Antibody Fv design against a DUF3006 domain-containing protein

A glutamate on one strand of the target lay at the heart of this site, flanked by hydrophobic side chains and other acidic residues. The target was a DUF3006 domain-containing protein from Bacillota, possibly just one domain of it, and the binder was an antibody Fv. No binding measurements entered this account, and every structure and outcome was computed.

Target sequence: MGDLINYLYHDVIIIDTDNNEWHGHVALFDPSEDNDNGEDSIAIRTPQKKGVLIEFSESEIKSIKKD

Starting design: VH: QVQLVQSGAEVKKPGASVKVSCKASGYISPDIYINWVRQATGQGLEWMGGMELGYAEIGYAQKFQGRVTMTTNTAISTAYMELSSLRSEDTAVYYCVRPRSRPSSGGYVTILSPWGQGTLVTVSS VL: QSVLTQPPSASGTPGQRVTISCSGSSSNSIGDDVSWYQQLPGTAPKLLIYSSDGRASGVPDRFSGSKSGTSASLAIGGLQSEDEADYYCAAGANSGSASPVFGGGTRLTVL

Here is the predicted structure of the unmutated complex.
């Protein structure tokens, strides 16, 4: 998977742990000390759900790659 | 961490307009959305609308269509909500809030955090 | 439009466990998890719970959430006087919509 911060400001394809495929632009990175679950997280802007950024913690991501 | 700080309380007469500001600080991106929610005294929470800090895609609640305008100044990370033709029933605390969403089993969970401290708008003759 | 339904009030004595329900219809995406907010008198709402086991920073573990079908519950164990507040559930709008949906709120009194 690699460090999530490396995806900040990149377009990505994420497979979540329910095997759903997400396409988006990584707009935010939150380090583990800012998250209650102690994991790094990213948030994507995606046409798949408008009006909100979709957040993914490390444990919610099965795979991620730059698009 | 994102923090939201709102402008101070306002007293208005019926028929006037009010413009409430909401400054975002912390790790800011123009892709962050800001929602506006109001609460009359002793009442529940009522969504008014929302927008991105950097883009003009806006959704307003039907109840407020034609009376509300939401704008931003991206350079200072500030969102604005302007409500016109004020009536006494518009007396309320107005909050800005950041909507977020996370995947969950079977769908999504929508999260509203953080909230601004609130801005009391009093409409009285 | 569908709304999330909460009891208007709840009560308990210190040390008891209290639950607050939140129910909706399939049309408002309540089949997803809900999030829960505490509003102390004179303050902004504060995020408590964002999933079954997701607690916001600083929220004691005596607060927990659960979901079954189109109904969700907030549980408060070991009730304390400072828990006296209004509690709201919220859910996301359907995909493609920006509007969250709120419950009507539950006023919790600690006797």
């Amino acid at each position: 998977m690699g460090d999530l911060i490396n995806y900040l400001y990149h377009d990505v394809i994420i497979i979540d742990t329910d095997n759903n495929e997400w396409h988006g632009h990584v707009a935010l990175f939150d380090p583990s000390e800012d998250n209650d679950n102690g994991e790094d997280s990213i948030a994507i802007r995606t046409p798949q759900k408008k009006g909100v950024l979709i957040e993914f913690s490390e444990s919610e991501i099965k795979s991620i790659k730059k698009d | 961490q994102v923090q939201l700080v709102q402008s101070g309380a306002e007293v208005k007469k019926p028929g006037a307009s009010v413009k409430v500001s909401c400054k975002a600080s912390g790790y800011i991106s123009p892709d962050i959305y800001i929602n506006w929610v109001r609460q009359a005294t002793g009442q529940g929470l009522e969504w008014m609308g929302g927008m991105e800090l950097g883009y003009a895609e806006i959704g307003y609640a039907q109840k407020f269509q034609g009376r509300v305008t939401m704008t931003t100044n991206t350079a200072i990370s500030t969102a604005y909500m302007e409500l016109s033709s004020l009536r006494s029933e518009d007396t309320a605390v107005y909050y800005c809030v950041r909507p977020r969403s996370r995947p969950s089993s079977g769908g999504y969970v929508t999260i509203l955090s953080p909230w601004g401290q609130g801005t009391l708008v009093t409409v009285s003759s | 439009q569908s709304v999330l339904t909460q009891p208007p009030s709840a009560s308990g004595t210190p040390g008891q466990r209290v639950t607050i329900s939140c129910s909706g219809s399939s049309s408002n995406s309540i089949g997803d998890d809900v999030s829960w907010y505490q509003q102390l008198p004179g303050t902004a709402p504060k995020l408590l719970i964002y999933s079954s086991d997701g607690r916001a920073s600083g929220v004691p573990d005596r607060f927990s959430g659960s979901k079954s079908g189109t109904s969700a519950s907030l549980a408060i164990g070991g009730l304390q006087s400072e828990d006296e507040a209004d509690y709201y559930c919220a859910a996301g709008a359907n995909s493609g919509s920006a509007s969250p949906v709120f419950g009507g709120g539950t006023r919790l009194t600690v006797l």

Binder residues carry H: or L: for the heavy or light chain, and target residues have no prefix. Numbering is sequential along each chain and follows no antibody scheme. In each round, a script mutated the best design so far, called the reference.

In the starting model, CDR-H3 lay along the strand bearing that glutamate, Glu55. H:Arg100 and H:Arg102 paired with its charge, H:Ser101 hydrogen-bonded to its backbone, and H:Pro103 and H:Tyr108 covered nearby hydrophobic residues. CDR-H1 rested on Leu28, Gly51 and Val52, while CDR-H2 met Arg45.

Round 1 combined L:Arg55→Ile in CDR-L2 with L:Asn94→Phe in CDR-L3, and was predicted to leave a poorer binder than the reference. The original residues had only grazed Asp36 and Lys49, respectively. The variant could not be placed reliably on the target, so its contacts were unknown. Losing a positive charge near an acidic loop may have mattered, but the mutations were not tested separately.

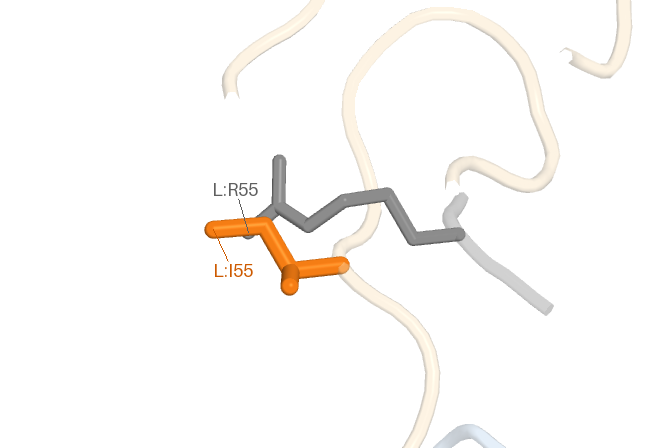
L:Arg55→Ile, with no target residue near enough to draw; close-ups show old side chains in gray, new ones in orange and target residues in blue. Dashes in these pictures mark polar contacts in a single prediction; some don't hold up in repeat predictions, and the text doesn't count them.

With H:Arg100→Asn in round 2, the binder's hold was predicted to loosen greatly. This CDR-H3 arginine had formed a salt bridge with Glu55, and no dependable pose emerged without it. Asparagine is shorter and neutral, so the result suggested that this acidic surface needed arginine's charge, its reach or both.

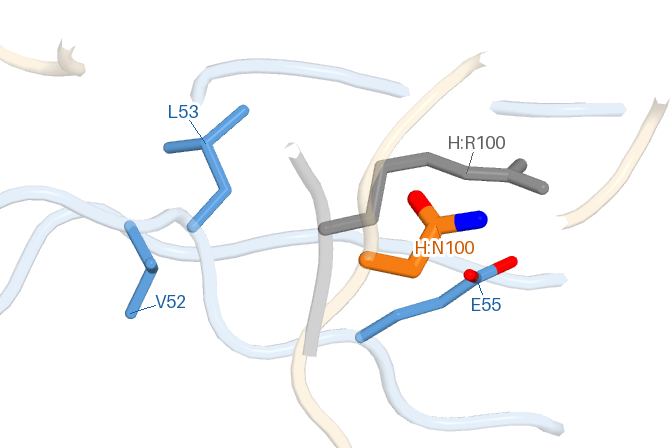
H:Arg100→Asn with target residues Val52, Leu53 and Glu55.

Round 3 made H:Ser105→Lys in CDR-H3, which left modelled binding essentially untouched. The serine had brushed Asp18, but the lysine found no lasting partner. Elsewhere, H:Arg100 gained a salt bridge with Asp30 and H:Gln1 a backbone hydrogen bond to Asp34, while H:Tyr108 left Trp22. An unpaired positive charge apparently offered little, even against an acidic target, and the starting design remained the reference.

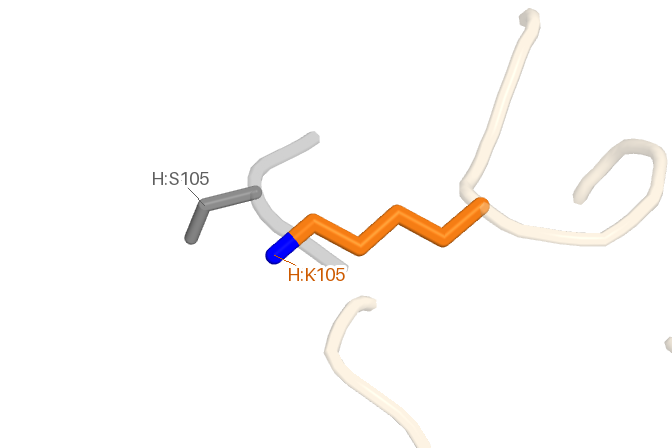
H:Ser105→Lys, with the old binder laid onto the new pose and no target residue near enough to draw.

Round 4 considered H:Arg100→His with H:Arg102→Leu, which worsened predicted binding. Both arginines had paired with Glu55, and H:Arg102 had also made a salt bridge with Glu60 and a hydrogen bond to Ser57. The variant's pose was too uncertain to interpret. Histidine is mostly neutral and leucine is nonpolar, so lost charge pairing was a plausible cause, though each mutation's share was unknown.

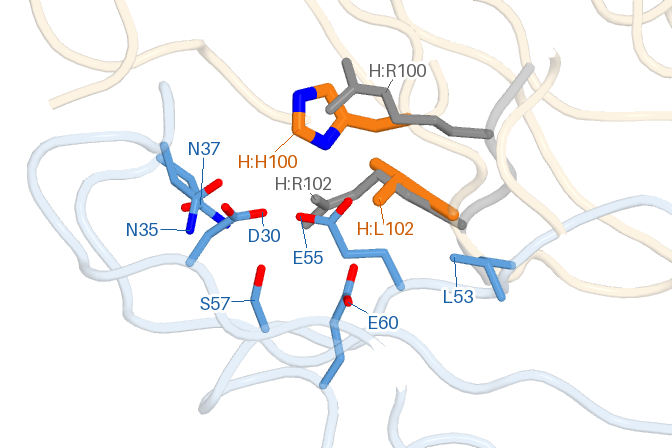
H:Arg100→His and H:Arg102→Leu with target residues including Asp30, Glu55, Ser57 and Glu60.

In round 5, H:Tyr27→Gly in CDR-H1 brought a predicted loss of affinity. The tyrosine had made only glancing contact with Asp34, too little to explain the result, and the variant had no trustworthy pose. Replacing a large ring with flexible glycine may have cost the loop some internal support.

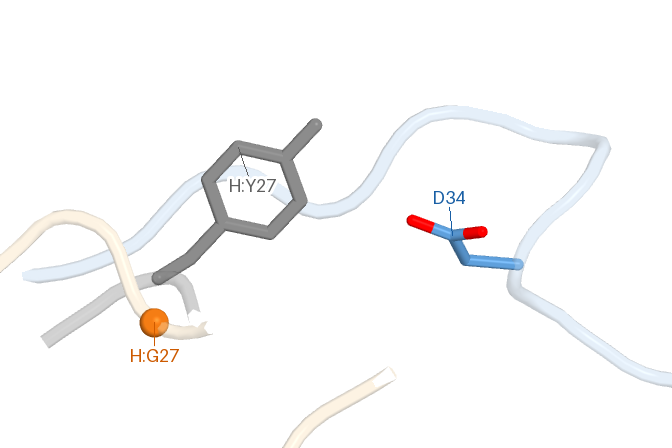
H:Tyr27→Gly beside target Asp34, with the variant laid onto the earlier design's pose.

For H:Arg102→Asn in round 6, computed affinity was similar to that of the reference, which was kept. The salt bridges to Glu55 and Glu60 and the hydrogen bond to Ser57 gave way to faint contacts with Ile54, Glu55 and Glu60. The pose shifted, parting H:Ile32 from Leu28 and H:Tyr108 from Trp22. Despite its many partners, this arginine seemed much more dispensable than H:Arg100, which pointed to position 100 as the likelier source of the loss in round 4.

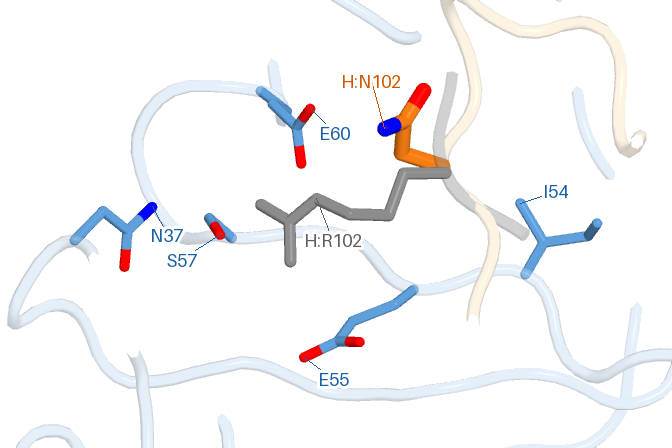
H:Arg102→Asn with target residues including Ile54, Glu55, Ser57 and Glu60.

Round 7 paired H:Glu52→Trp with H:Tyr55→Trp in CDR-H2, and was predicted to give a weaker binder than the reference. Both original residues had engaged Arg45, the glutamate through a salt bridge and the tyrosine through packing. No convincing pose was found for the variant. The missing negative charge, the added bulk or both could have been responsible.

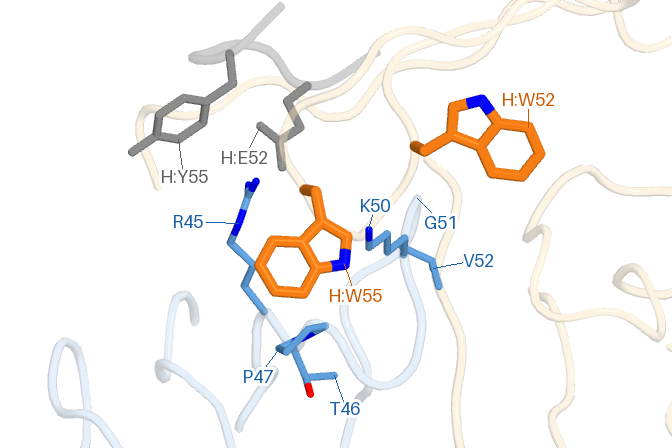
H:Glu52→Trp and H:Tyr55→Trp near target Arg45, Gly51 and Val52, with the variant laid onto the earlier design's pose.

With H:Ile28→Ser in CDR-H1 and H:Ser105→Gly in CDR-H3, round 8 was predicted to tighten the binder's hold, and became the new reference. Position 28 had no persistent target contact before or after, and H:Gly105 only skimmed Asp18 and Asn20, where the serine had skimmed Asp18. The pose shifted, however, bringing H:Tyr55 onto Gly51, H:Pro103 onto Glu60 and H:Tyr108 onto Val52. Packing was lost between H:Ile32 and Leu28, H:Ser101 and Val52, and H:Tyr108 and Trp22. The benefit was probably indirect, perhaps from loops settling differently, and could not be assigned to either mutation.

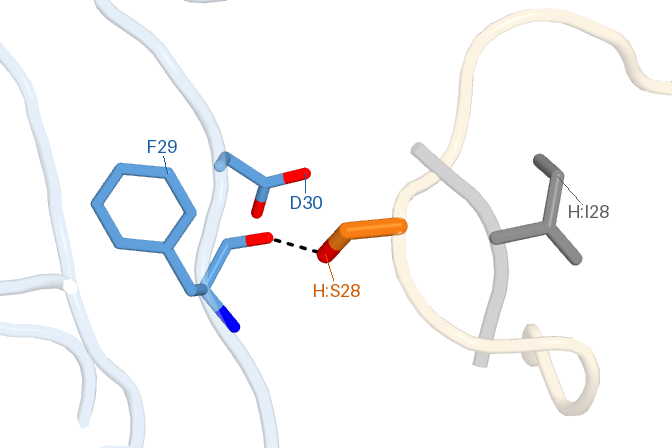
H:Ile28→Ser near target Phe29 and Asp30, with the old binder laid onto the new pose.

Round 9 made the framework mutation L:Tyr50→Met, which compromised modelled binding. The tyrosine had no steady hold on the target, and methionine came only marginally against Asp36 and Asn37. The losses appeared in the heavy chain, where H:Tyr55 left Gly51, H:Pro103 left Glu60 and H:Arg102 lost its hydrogen bond to Ser57. This framework position commonly lies against CDR-H3, so the ring may have helped to position that loop.

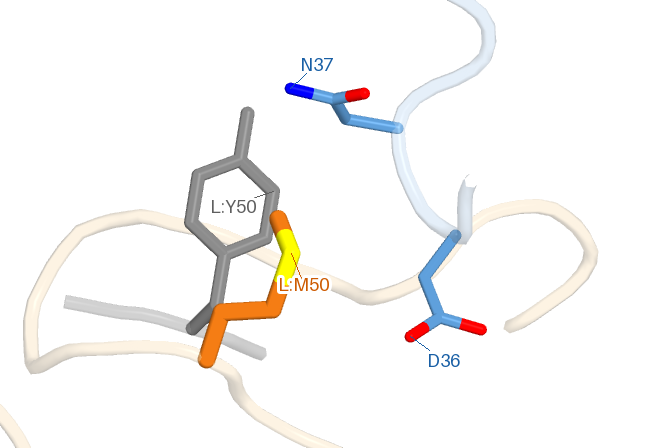
L:Tyr50→Met with target residues Asp36 and Asn37.

Round 10 considered H:Ser101→Phe, which improved predicted binding and was carried forward. In the reference, this CDR-H3 serine had offered just a backbone-to-backbone hydrogen bond with Glu55. Phenylalanine kept that bond and added packing against Val52 and Leu53. Since this was a single mutation, the gain belonged to it, most likely because the ring covered hydrophobic surface that serine was too small and polar to use.

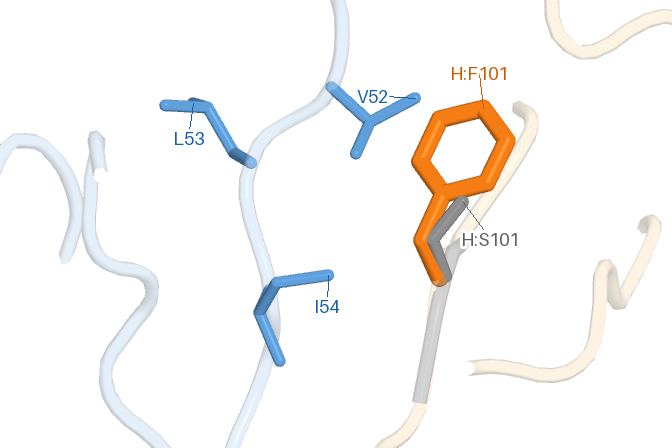
H:Ser101→Phe with target residues Val52, Leu53 and Ile54.

In round 11, H:Pro30→Asn and H:Tyr33→Phe in CDR-H1 brought a predicted gain in affinity, and both entered the reference. Neither proline nor asparagine at position 30 held a stable target contact. H:Tyr33 had by then lost its original packing, whereas H:Phe33 settled against Gly51, Val52 and Leu53. Nearby, H:Asp31 gained packing on Ala27 and a salt bridge with Arg45. Dropping the hydroxyl may have suited the nonpolar patch, and removing proline may have freed the loop, but their effects were not separated.

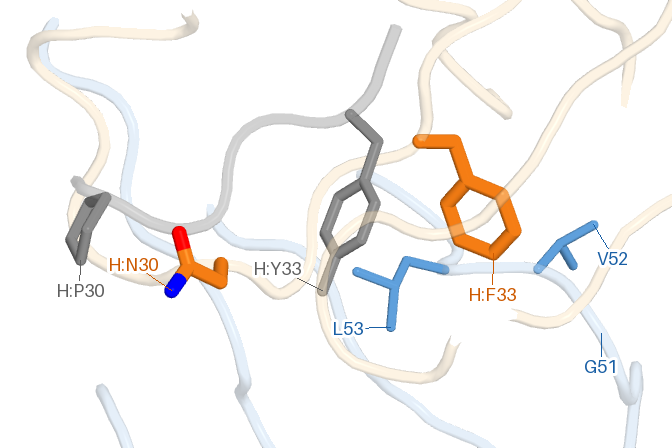
H:Pro30→Asn and H:Tyr33→Phe with target residues Gly51, Val52 and Leu53.

For H:Glu52→Leu with H:Pro103→Ala in round 12, computed affinity was far lower than that of the reference. Leucine gave up the salt bridge with Arg45 and scarcely reached Gly51. Proline had packed against Ile54, Phe56 and Glu60, of which alanine kept only Phe56, while adding a backbone hydrogen bond with Glu55. H:Asp31 also lost Ala27 and Arg45, and H:Ile32 lost a renewed contact with Leu28. New packing by H:Phe33 on Leu28, H:Arg100 on Glu55 and H:Arg102 on Glu60 did not compensate. Stripping Arg45 of its acidic partners while thinning the CDR-H3 packing probably accounted for the drop.

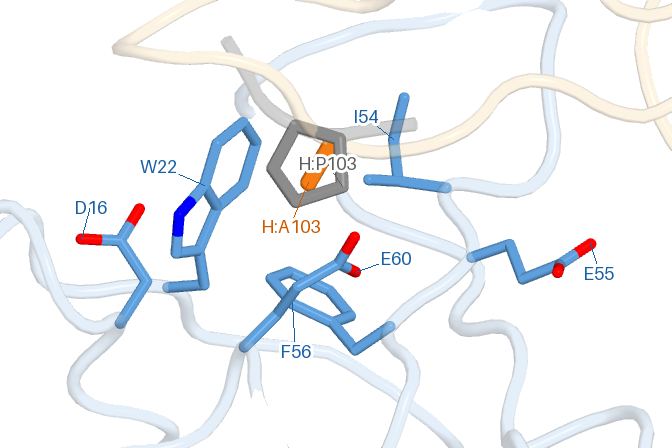
H:Pro103→Ala with target residues including Ile54, Glu55, Phe56 and Glu60.

Round 13 introduced L:Ala56→Pro in CDR-L2, which was predicted to leave the binder about as good as the reference, and was not kept. Proline packed against Asp36 where alanine had only grazed it, but H:Tyr55 lost its packing on Arg45. The small gain and loss may have cancelled.

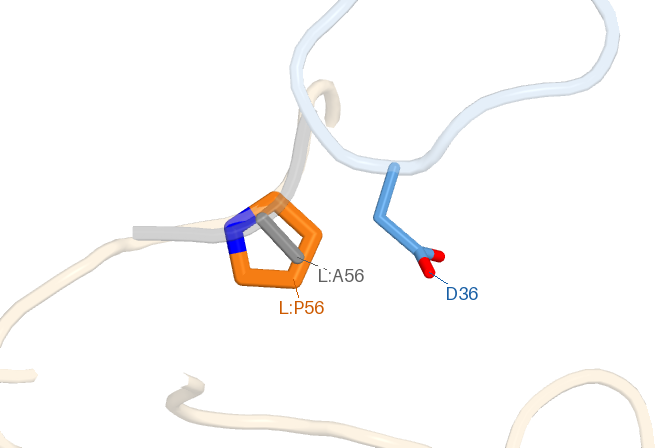
L:Ala56→Pro beside target Asp36.

With H:Glu52→Leu and H:Tyr55→Glu in round 14, the binder's hold was predicted to loosen. H:Leu52 again traded the Arg45 salt bridge for a faint touch on Gly51. H:Glu55 lost the tyrosine's packing on Arg45 and found no regular partner, so moving the negative charge along CDR-H2 did not restore the pairing. H:Arg100 gained a salt bridge with Asp36, but H:Asp31 left Ala27 and H:Phe33 left Gly51. Every variant lacking H:Glu52 had fared worse, which suggested that its salt bridge mattered, although it was never mutated alone.

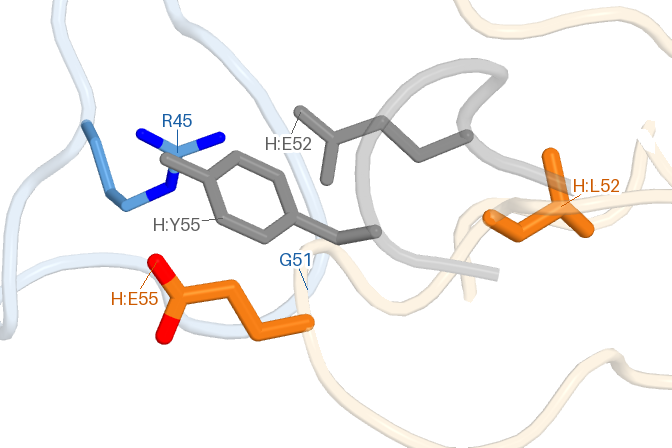
H:Glu52→Leu and H:Tyr55→Glu near target Arg45 and Gly51, with the old binder laid onto the new pose.

Round 15 made H:Ile32→Leu and H:Pro103→Ala, which weakened modelled binding. Leucine failed to keep the isoleucine's packing on Leu28, despite being the same size. H:Ala103 again bonded to the Glu55 backbone and retained Phe56 while losing Ile54 and Glu60. H:Arg102 gained packing on Glu60, but H:Asp31 left Ala27 and H:Phe33 came away from Gly51 and Val52. The branching of isoleucine and the rigid ring of proline may each have helped the fit, though neither was tested alone.

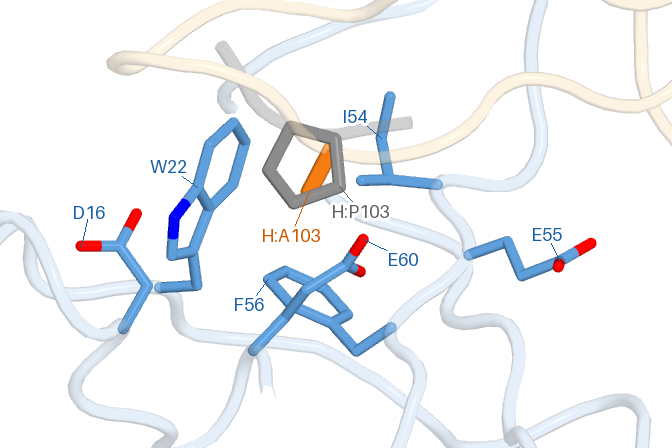
H:Pro103→Ala with target residues including Trp22, Ile54, Phe56 and Glu60.

The best design overall came from round 11 and was predicted to bind far better than the start, with a confidently modelled interface. It carried H:Ile28→Ser, H:Pro30→Asn, H:Tyr33→Phe, H:Ser101→Phe and H:Ser105→Gly.

Final design: VH: QVQLVQSGAEVKKPGASVKVSCKASGYSSNDIFINWVRQATGQGLEWMGGMELGYAEIGYAQKFQGRVTMTTNTAISTAYMELSSLRSEDTAVYYCVRPRFRPSGGGYVTILSPWGQGTLVTVSS VL: QSVLTQPPSASGTPGQRVTISCSGSSSNSIGDDVSWYQQLPGTAPKLLIYSSDGRASGVPDRFSGSKSGTSASLAIGGLQSEDEADYYCAAGANSGSASPVFGGGTRLTVL

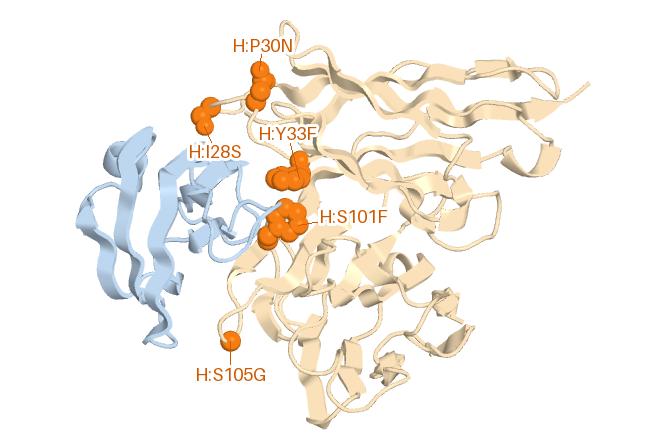
The whole final complex, with the target in pale blue, the binder in pale orange and side chains that differ from the start as orange spheres.

Taken together, the predictions favored hydrophobic cover for the stretch from Gly51 to Phe56, bordered by well-placed charges. The clearest preferences were for H:Arg100, which reached Asp30, Asn35 and Glu55 in the final model, and for H:Phe101, which covered Val52 and Leu53 while bonding to the Glu55 backbone. Evidence from paired mutations also favored a nonpolar ring at H:Phe33, compact packing by H:Pro103 and H:Ile32, and H:Glu52 with H:Tyr55 at Arg45, where H:Asp31 added further negative charge. Keeping the rings of H:Tyr27 and L:Tyr50 was favored too, possibly for loop support. H:Arg102 tolerated asparagine, and neither lysine at heavy position 105 nor proline at light position 56 offered an advantage. The changes to avoid, as predicted, were neutralizing H:Arg100, withdrawing acidic partners from Arg45, and trimming side chains that covered the strand or appeared to support the loops.